The surface of ribosomal protein uL29c from Geodia barretti that this antibody Fv came to cover is mostly helical and rich in charged side chains. It joins a stretch near the N-terminus to a helix and loop near the C-terminus.

Target sequence: MHITEVRELDNVELYRELSQQERALMNLRFQKTTRQLTNTNALRDTRRTIARIHTVLKERQIVRDLGLDESSS

Starting Fv: VH: QVQLQQPGAELVKPGASVKVSCKASGYTFTVNSIYWVKQRPGQGLEWIGRINPRYGSTNYNQKFKGKATLTVDKSSSTAYMQLSSLTSEDSAVYYCAIFYDISTPALDYWGQGTSVTVSS VL: DIVMTQSQKFMSTSVGDRVSVTCKASQNVDNYVAWYQQKPGQSPKALIYSASTRQSGVPDRFTGSGSGTDFTLTISNVQSEDLAEYFCQQNYNLPYTFGAGTKLELK

Predicted starting complex, target first:
Amino acid sequence: MHITEVRELDNVELYRELSQQERALMNLRFQKTTRQLTNTNALRDTRRTIARIHTVLKERQIVRDLGLDESSS
Amino acid sequence: QVQLQQPGAELVKPGASVKVSCKASGYTFTVNSIYWVKQRPGQGLEWIGRINPRYGSTNYNQKFKGKATLTVDKSSSTAYMQLSSLTSEDSAVYYCAIFYDISTPALDYWGQGTSVTVSS
Amino acid sequence: DIVMTQSQKFMSTSVGDRVSVTCKASQNVDNYVAWYQQKPGQSPKALIYSASTRQSGVPDRFTGSGSGTDFTLTISNVQSEDLAEYFCQQNYNLPYTFGAGTKLELK
């Protein structure tokens, strides 16, 4: 999931998506351990999506803590 | 002091439209989607839809597609819900609400509600 | 749509009692359940999020439990100010549906 798509999600959606991506990552790790994984890009893409979700959540927390208004940018 | 301010009452005729406002203050308007909820007397709460105020993107409960239209005015930090083709079934209290705390997924701030009465 | 079922529309209780309000989801919603209290003429107030975590300022006598499909809000040592209507809501999938509500009444 691209960072621009992640930035469009509300916090409730981000927490739901994070949970889904973490479950997908666990399944991919299991597939790799059992030598069933054929698409190694899936691990990388899942990790990147998880990291992007965390980044956006942290940015929103920082904006609230500092009182910045992103609508004006 | 997060606040969502709604008008108290609207009296409208059947077949008309009404536009309910929700003015936000005390937080960064574009960070939180605005959720709209319907409550009829003696009935539960019904989720109508939401709008992302940064992009204007919406999600509707299918039951309310064609009935409700959600918009925002970023310059006034105000969300709007328009109800069209009003019938007696649309007489209810309508709330706006937000998921404010980034880490706590509950609707933790609500407007006072707008009582819409549809009468001939 | 995910249906949230509160099987009891009314519950009678006395001050000092323990009551439990139940909510059943039509499919797995993990712990993405919130509970709300509504007093007559007021907006709903969030009590519980993530099935079991109290909102700030909510008394310890309110306890949420459950996961998956079966959820419970328990009020220990009921006080007169707890006489209200209680709603569950899932925020797992859109539309974020509510239960029909349970009114807590004094005997």

Numbering runs sequentially along each chain. All structures and effects on binding are a prediction model's presumably reasonable estimates, and none was measured. Each candidate was made from, and compared with, the best design so far, called the incumbent.

## Candidate 1

Heavy-chain Y100L with light-chain D30Q and L94F scored below the starting design. The replacements removed a ring from CDR-H3, neutralized a charge in CDR-L1 and added a ring to CDR-L3. Neither design could be placed reliably on the target, so contacts offered no explanation.

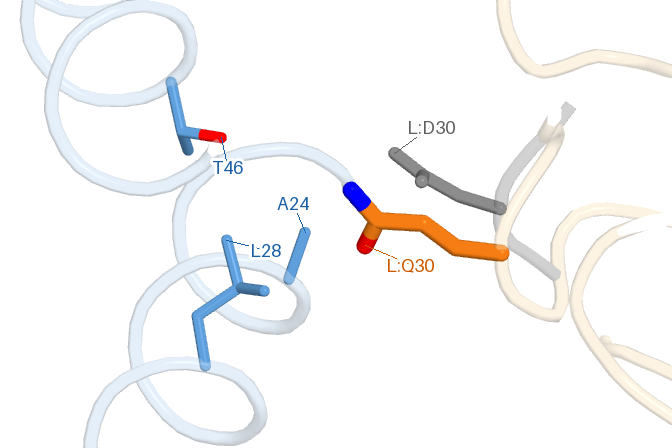
Light-chain D30Q near target A24, L28 and T46, with the old binder laid onto the new pose (old side chain gray, new orange, target residues blue). Here and below, any dashes link polar atoms that lie close in one sampled model; some don't hold up in repeat predictions, and the text doesn't count them.

## Candidate 2

Combining heavy-chain F99I with light-chain N93S and Y96N was computed to be unfavorable. CDR-H3 and CDR-L3 each lost an aromatic ring, but the binding position remained too uncertain to say whether that was the cause.

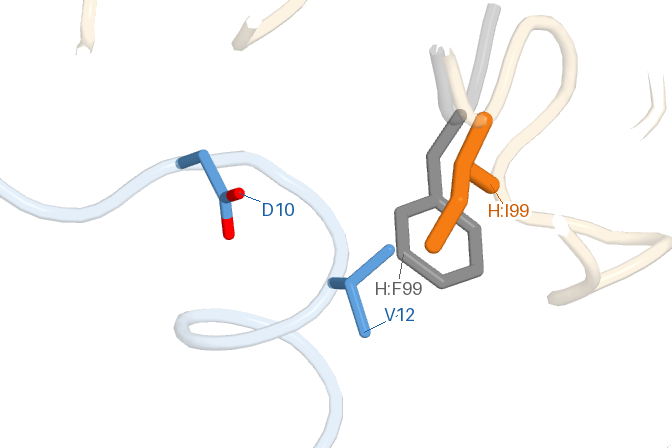
Heavy-chain F99I beside target D10 and V12.

## Candidate 3

Heavy-chain T28H and R54N scored about level with the starting design, which remained the incumbent. The histidine in CDR-H1 rested against target V63, while the asparagine in CDR-H2 found no lasting partner.

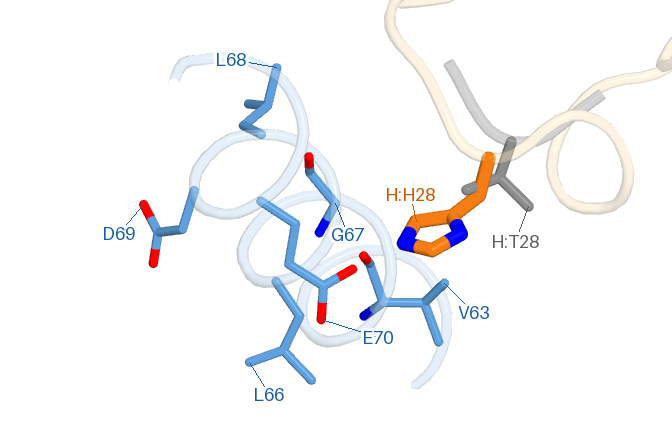
Heavy-chain T28H with target V63 and L66 through E70.

## Candidate 4

Heavy-chain S33F, Y100G and P105L scored above the starting design and were carried forward. The Fv now had a defined position. In CDR-H1, F33 lay against target E8, L9 and D10. In CDR-H3, L105 met target V12 and Y15, and the G100 backbone hydrogen-bonded to target R64. The larger hydrophobic side chains plausibly supplied packing surface while glycine let the loop approach, though no replacement was tested alone.

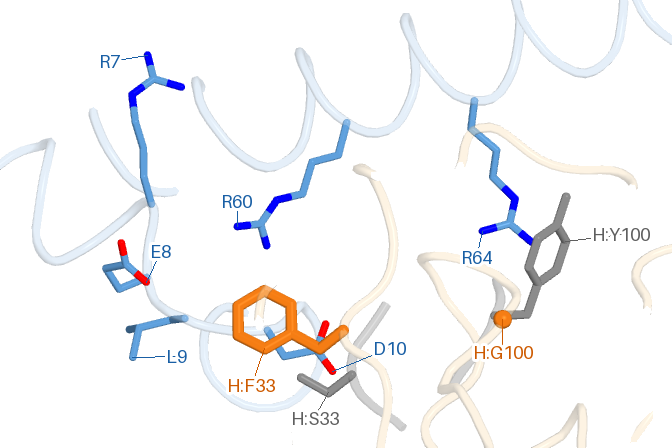
Heavy-chain S33F and Y100G with target R7 through D10, R60 and R64.

## Candidate 5

Heavy-chain Y35E and S103T with light-chain N91F were computed to be unfavorable. Heavy-chain Y35 had leaned on target D10 and hydrogen-bonded to it. Glutamate instead put a negative charge beside that aspartate, a likely penalty despite new bonds elsewhere. Heavy-chain residue 103 still only grazed target Y15, and light-chain residue 91 kept its packing with target V12 and its backbone bond to target R16.

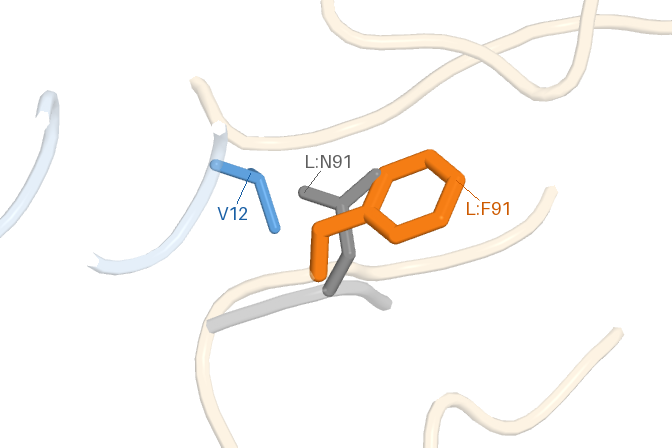
Light-chain N91F next to target V12.

## Candidate 6

With heavy-chain R50I and light-chain Y32W and N91Y, the design scored below the incumbent. Heavy-chain R50 had formed a salt bridge with target E13, while light-chain Y32 and N91 lay against target R16 and V12, respectively. The candidate had no dependable placement. Either the lost charge pair or crowding from the larger rings could have been responsible.

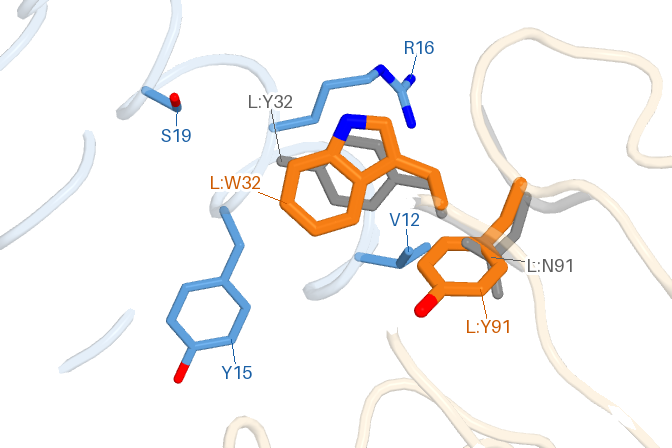
Light-chain Y32W and N91Y laid onto the earlier design's pose, near target V12, Y15, R16 and S19.

## Candidate 7

The heavy-chain pair Y35A and G100S was computed to be unfavorable, and the binding position again became uncertain. Alanine could not supply the tyrosine's hydrogen bond to target D10. Serine may also have restricted the CDR-H3 backbone where glycine had bonded to target R64.

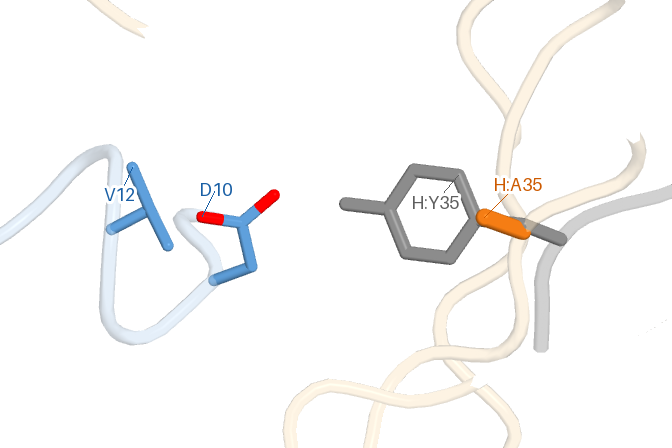
Heavy-chain Y35A with target D10 and V12.

## Candidate 8

Heavy-chain S57N, F99Y and S103Q made little computed difference and were not kept. CDR-H2 residue 57 lost its hydrogen bond to target E8. In CDR-H3, glutamine reached target Y15 more fully than serine had, and either ring at 99 covered target V12. The loss and gain may have offset each other.

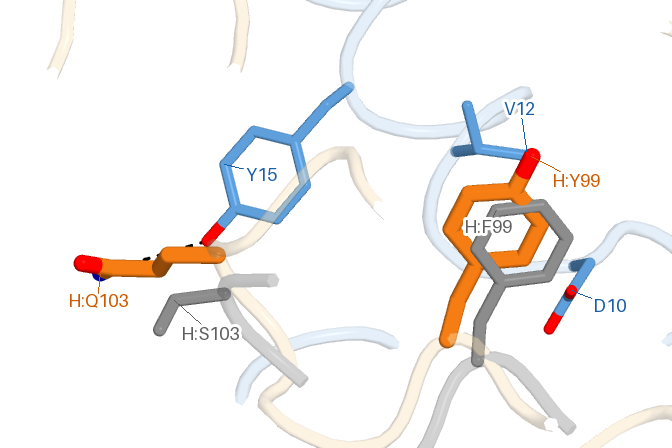
Heavy-chain F99Y and S103Q near target D10, V12 and Y15.

## Candidate 9

Heavy-chain F33R and S103L with light-chain D30E scored below the incumbent. The arginine hydrogen-bonded to the backbone of target R7, E8 and L9, but gave up the phenylalanine's packing against L9 and approached the positive charge of target R60. Those costs may have outweighed the new bonds. Light-chain N91 also lost its backbone bond to target R16. The leucine still only skimmed target Y15, and the glutamate preserved a salt bridge with target R23.

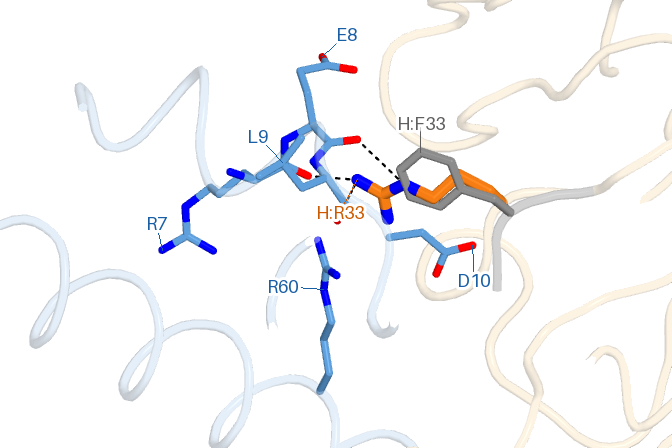
Heavy-chain F33R among target R7, E8, L9, D10 and R60.

## Candidate 10

Heavy-chain D101F and S103D were computed to be favorable and entered the incumbent. They moved a negative charge along CDR-H3. Heavy-chain residue 101, previously without a stable contact, now brushed target R60 and Q61, while the new aspartate lightly touched target Y15 and Q61.

Elsewhere, heavy-chain R50 gained a salt bridge with target D10, heavy-chain V31 a backbone bond to target R60, and heavy-chain R54 packing against target R7. Backbone bonds to target R64 and R16 were among the losses. The benefit may have come from this wider adjustment.

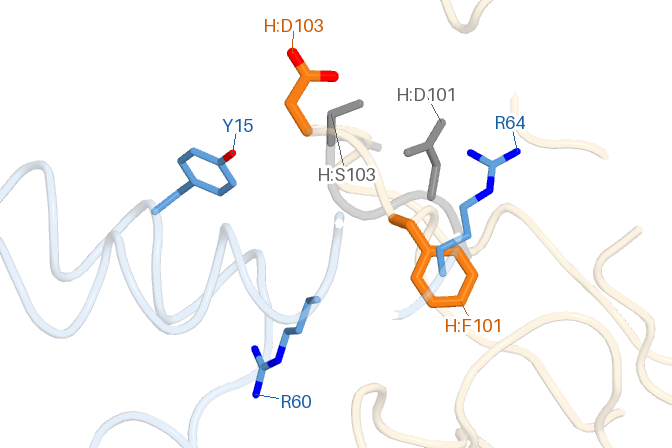
Heavy-chain D101F and S103D with target Y15, R60 and R64.

## Candidate 11

Heavy-chain V31Y and light-chain Q55A scored above the incumbent, and both were retained. The CDR-H1 tyrosine kept the valine's packing and backbone bond with target R60 and extended to target E59. Light-chain residue 55 had no consistent target contact in either form. The ring's longer reach is thus the likelier explanation, although it was not isolated.

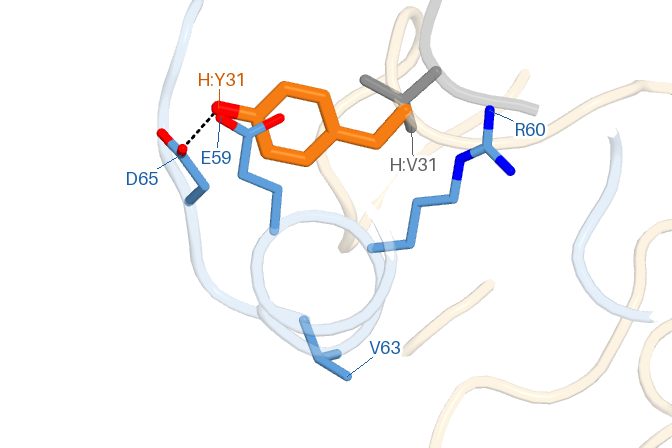
Heavy-chain V31Y beside target E59, R60, V63 and D65.

## Candidate 12

Heavy-chain N32S and I102V were computed to be roughly neutral, leaving the incumbent in place. Both shortened a side chain, in CDR-H1 and CDR-H3 respectively, and neither position engaged the target steadily before or after.

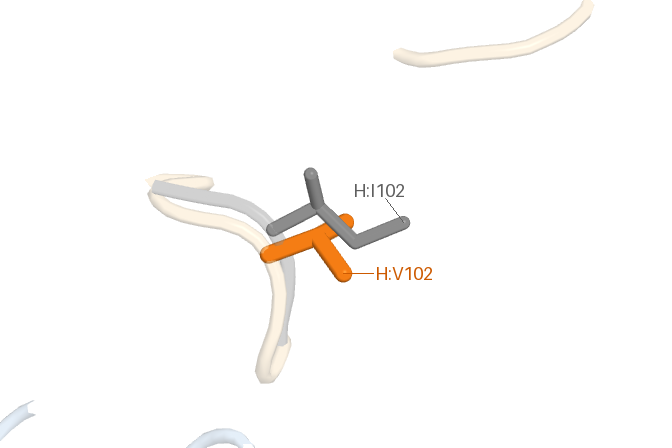
Heavy-chain I102V, with no target residue near enough to draw.

## Candidate 13

Heavy-chain N32S and I102V, now joined by the reversion F101D, scored above the incumbent and were all adopted. The Fv shifted on the target. Heavy-chain F101 had rested on target V63, whereas the aspartate hydrogen-bonded to target Q61, despite the nearby negative charge of target D65. Both formerly idle positions engaged: heavy-chain S32 bonded to target R64, and heavy-chain V102 nestled against target N11, R60 and Q61.

The backbone of heavy-chain G26 and Y27 also bonded to target D69, while heavy-chain Y31 released target R60. Only F101D separated this candidate from the previous one, so the aspartate appears to have enabled the shift in this setting.

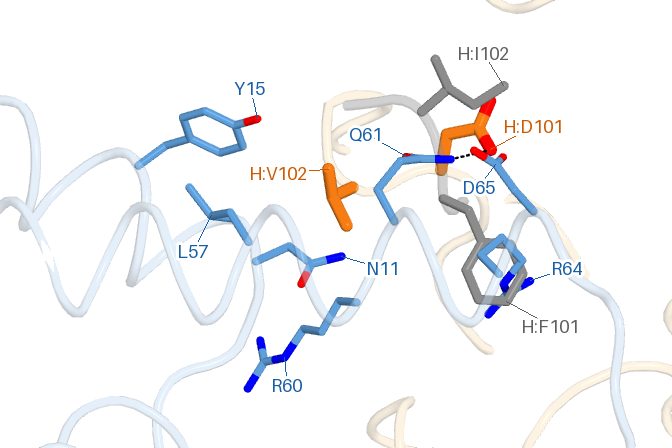
Heavy-chain F101D and I102V with target N11, R60, Q61, R64 and D65.

## Candidate 14

Heavy-chain F29W and Y109R scored far below the incumbent. Heavy-chain F29 had bonded through its backbone to target E70, and heavy-chain Y109 had grazed target R64. Neither new residue held a contact. Heavy-chain residues 26 to 28 also lost backbone bonds to target L68 and D69, although heavy-chain D101 gained a salt bridge with target R64. The bulky tryptophan may have displaced CDR-H1 from the target loop, but the arginine could share the blame.

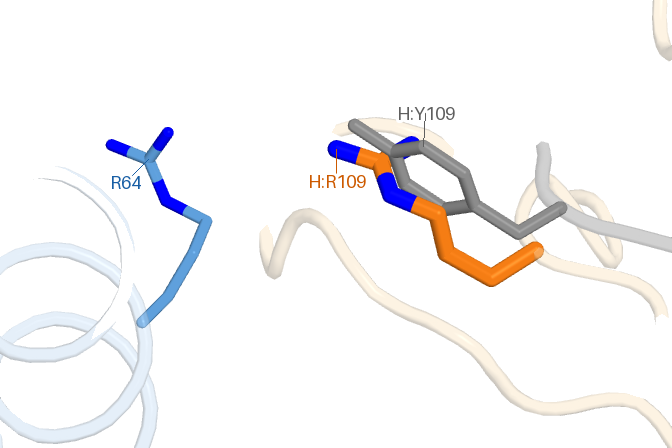
Heavy-chain Y109R near target R64.

## Candidate 15

Heavy-chain F33Y with light-chain Y32H and Y92W was computed to be unfavorable. The new tyrosine bonded to the backbone of target E8 but, like arginine earlier, lost the packing against target L9. The smaller histidine kept target R16 and let go of target V12, while the tryptophan preserved the existing contacts with R16. Heavy-chain bonds to target D69 and R7 also disappeared, so several losses may have contributed.

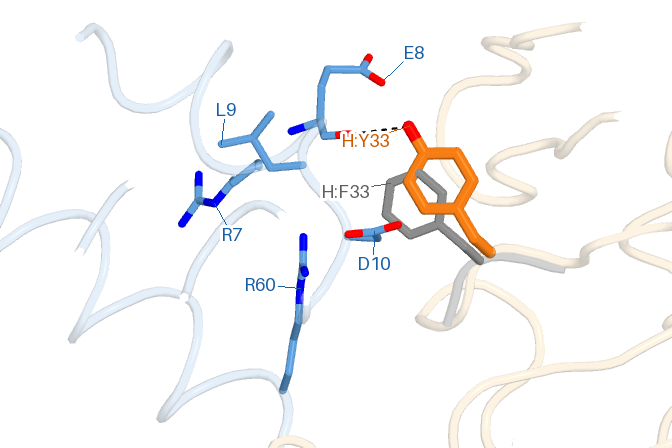
Heavy-chain F33Y with target R7 through D10 and R60.

## The resulting design

Candidate 13 was the best overall, scoring far above the start with a confidently predicted interface. It carried heavy-chain V31Y, N32S, S33F, Y100G, I102V, S103D and P105L, plus light-chain Q55A.

Final Fv: VH: QVQLQQPGAELVKPGASVKVSCKASGYTFTYSFIYWVKQRPGQGLEWIGRINPRYGSTNYNQKFKGKATLTVDKSSSTAYMQLSSLTSEDSAVYYCAIFGDVDTLALDYWGQGTSVTVSS VL: DIVMTQSQKFMSTSVGDRVSVTCKASQNVDNYVAWYQQKPGQSPKALIYSASTRASGVPDRFTGSGSGTDFTLTISNVQSEDLAEYFCQQNYNLPYTFGAGTKLELK

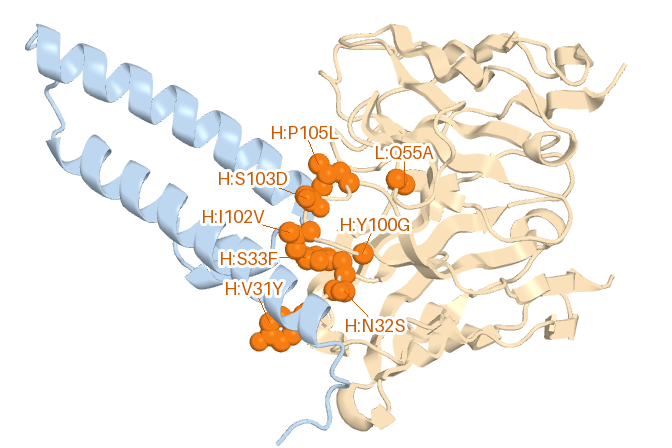
The whole complex, with the target pale blue, the binder pale orange and side chains that differ from the start as orange spheres.

Because replacements came in groups, preferences at single positions are inferences. Around target E8 to E13, the predictions favored phenylalanine at heavy-chain 33, a hydrogen-bonding tyrosine at heavy-chain 35 and a positive charge at heavy-chain 50. Target V12, Y15 and R16 suited hydrophobic or aromatic cover from heavy-chain F99 and L105 and light-chain Y32 and Y92.

Along the target's C-terminal helix, the favored heavy-chain combination was an aromatic residue at 31, small residues at 32 and 100, aspartate at 101 and valine at 102. Heavy-chain residues 26 to 30 held target L68 to E70 largely through backbone bonds.

The predictions argued against an acidic side chain facing target D10, exchanging packing on target L9 for polar bonds, and added bulk that might pull CDR-H1 off the target's acidic loop.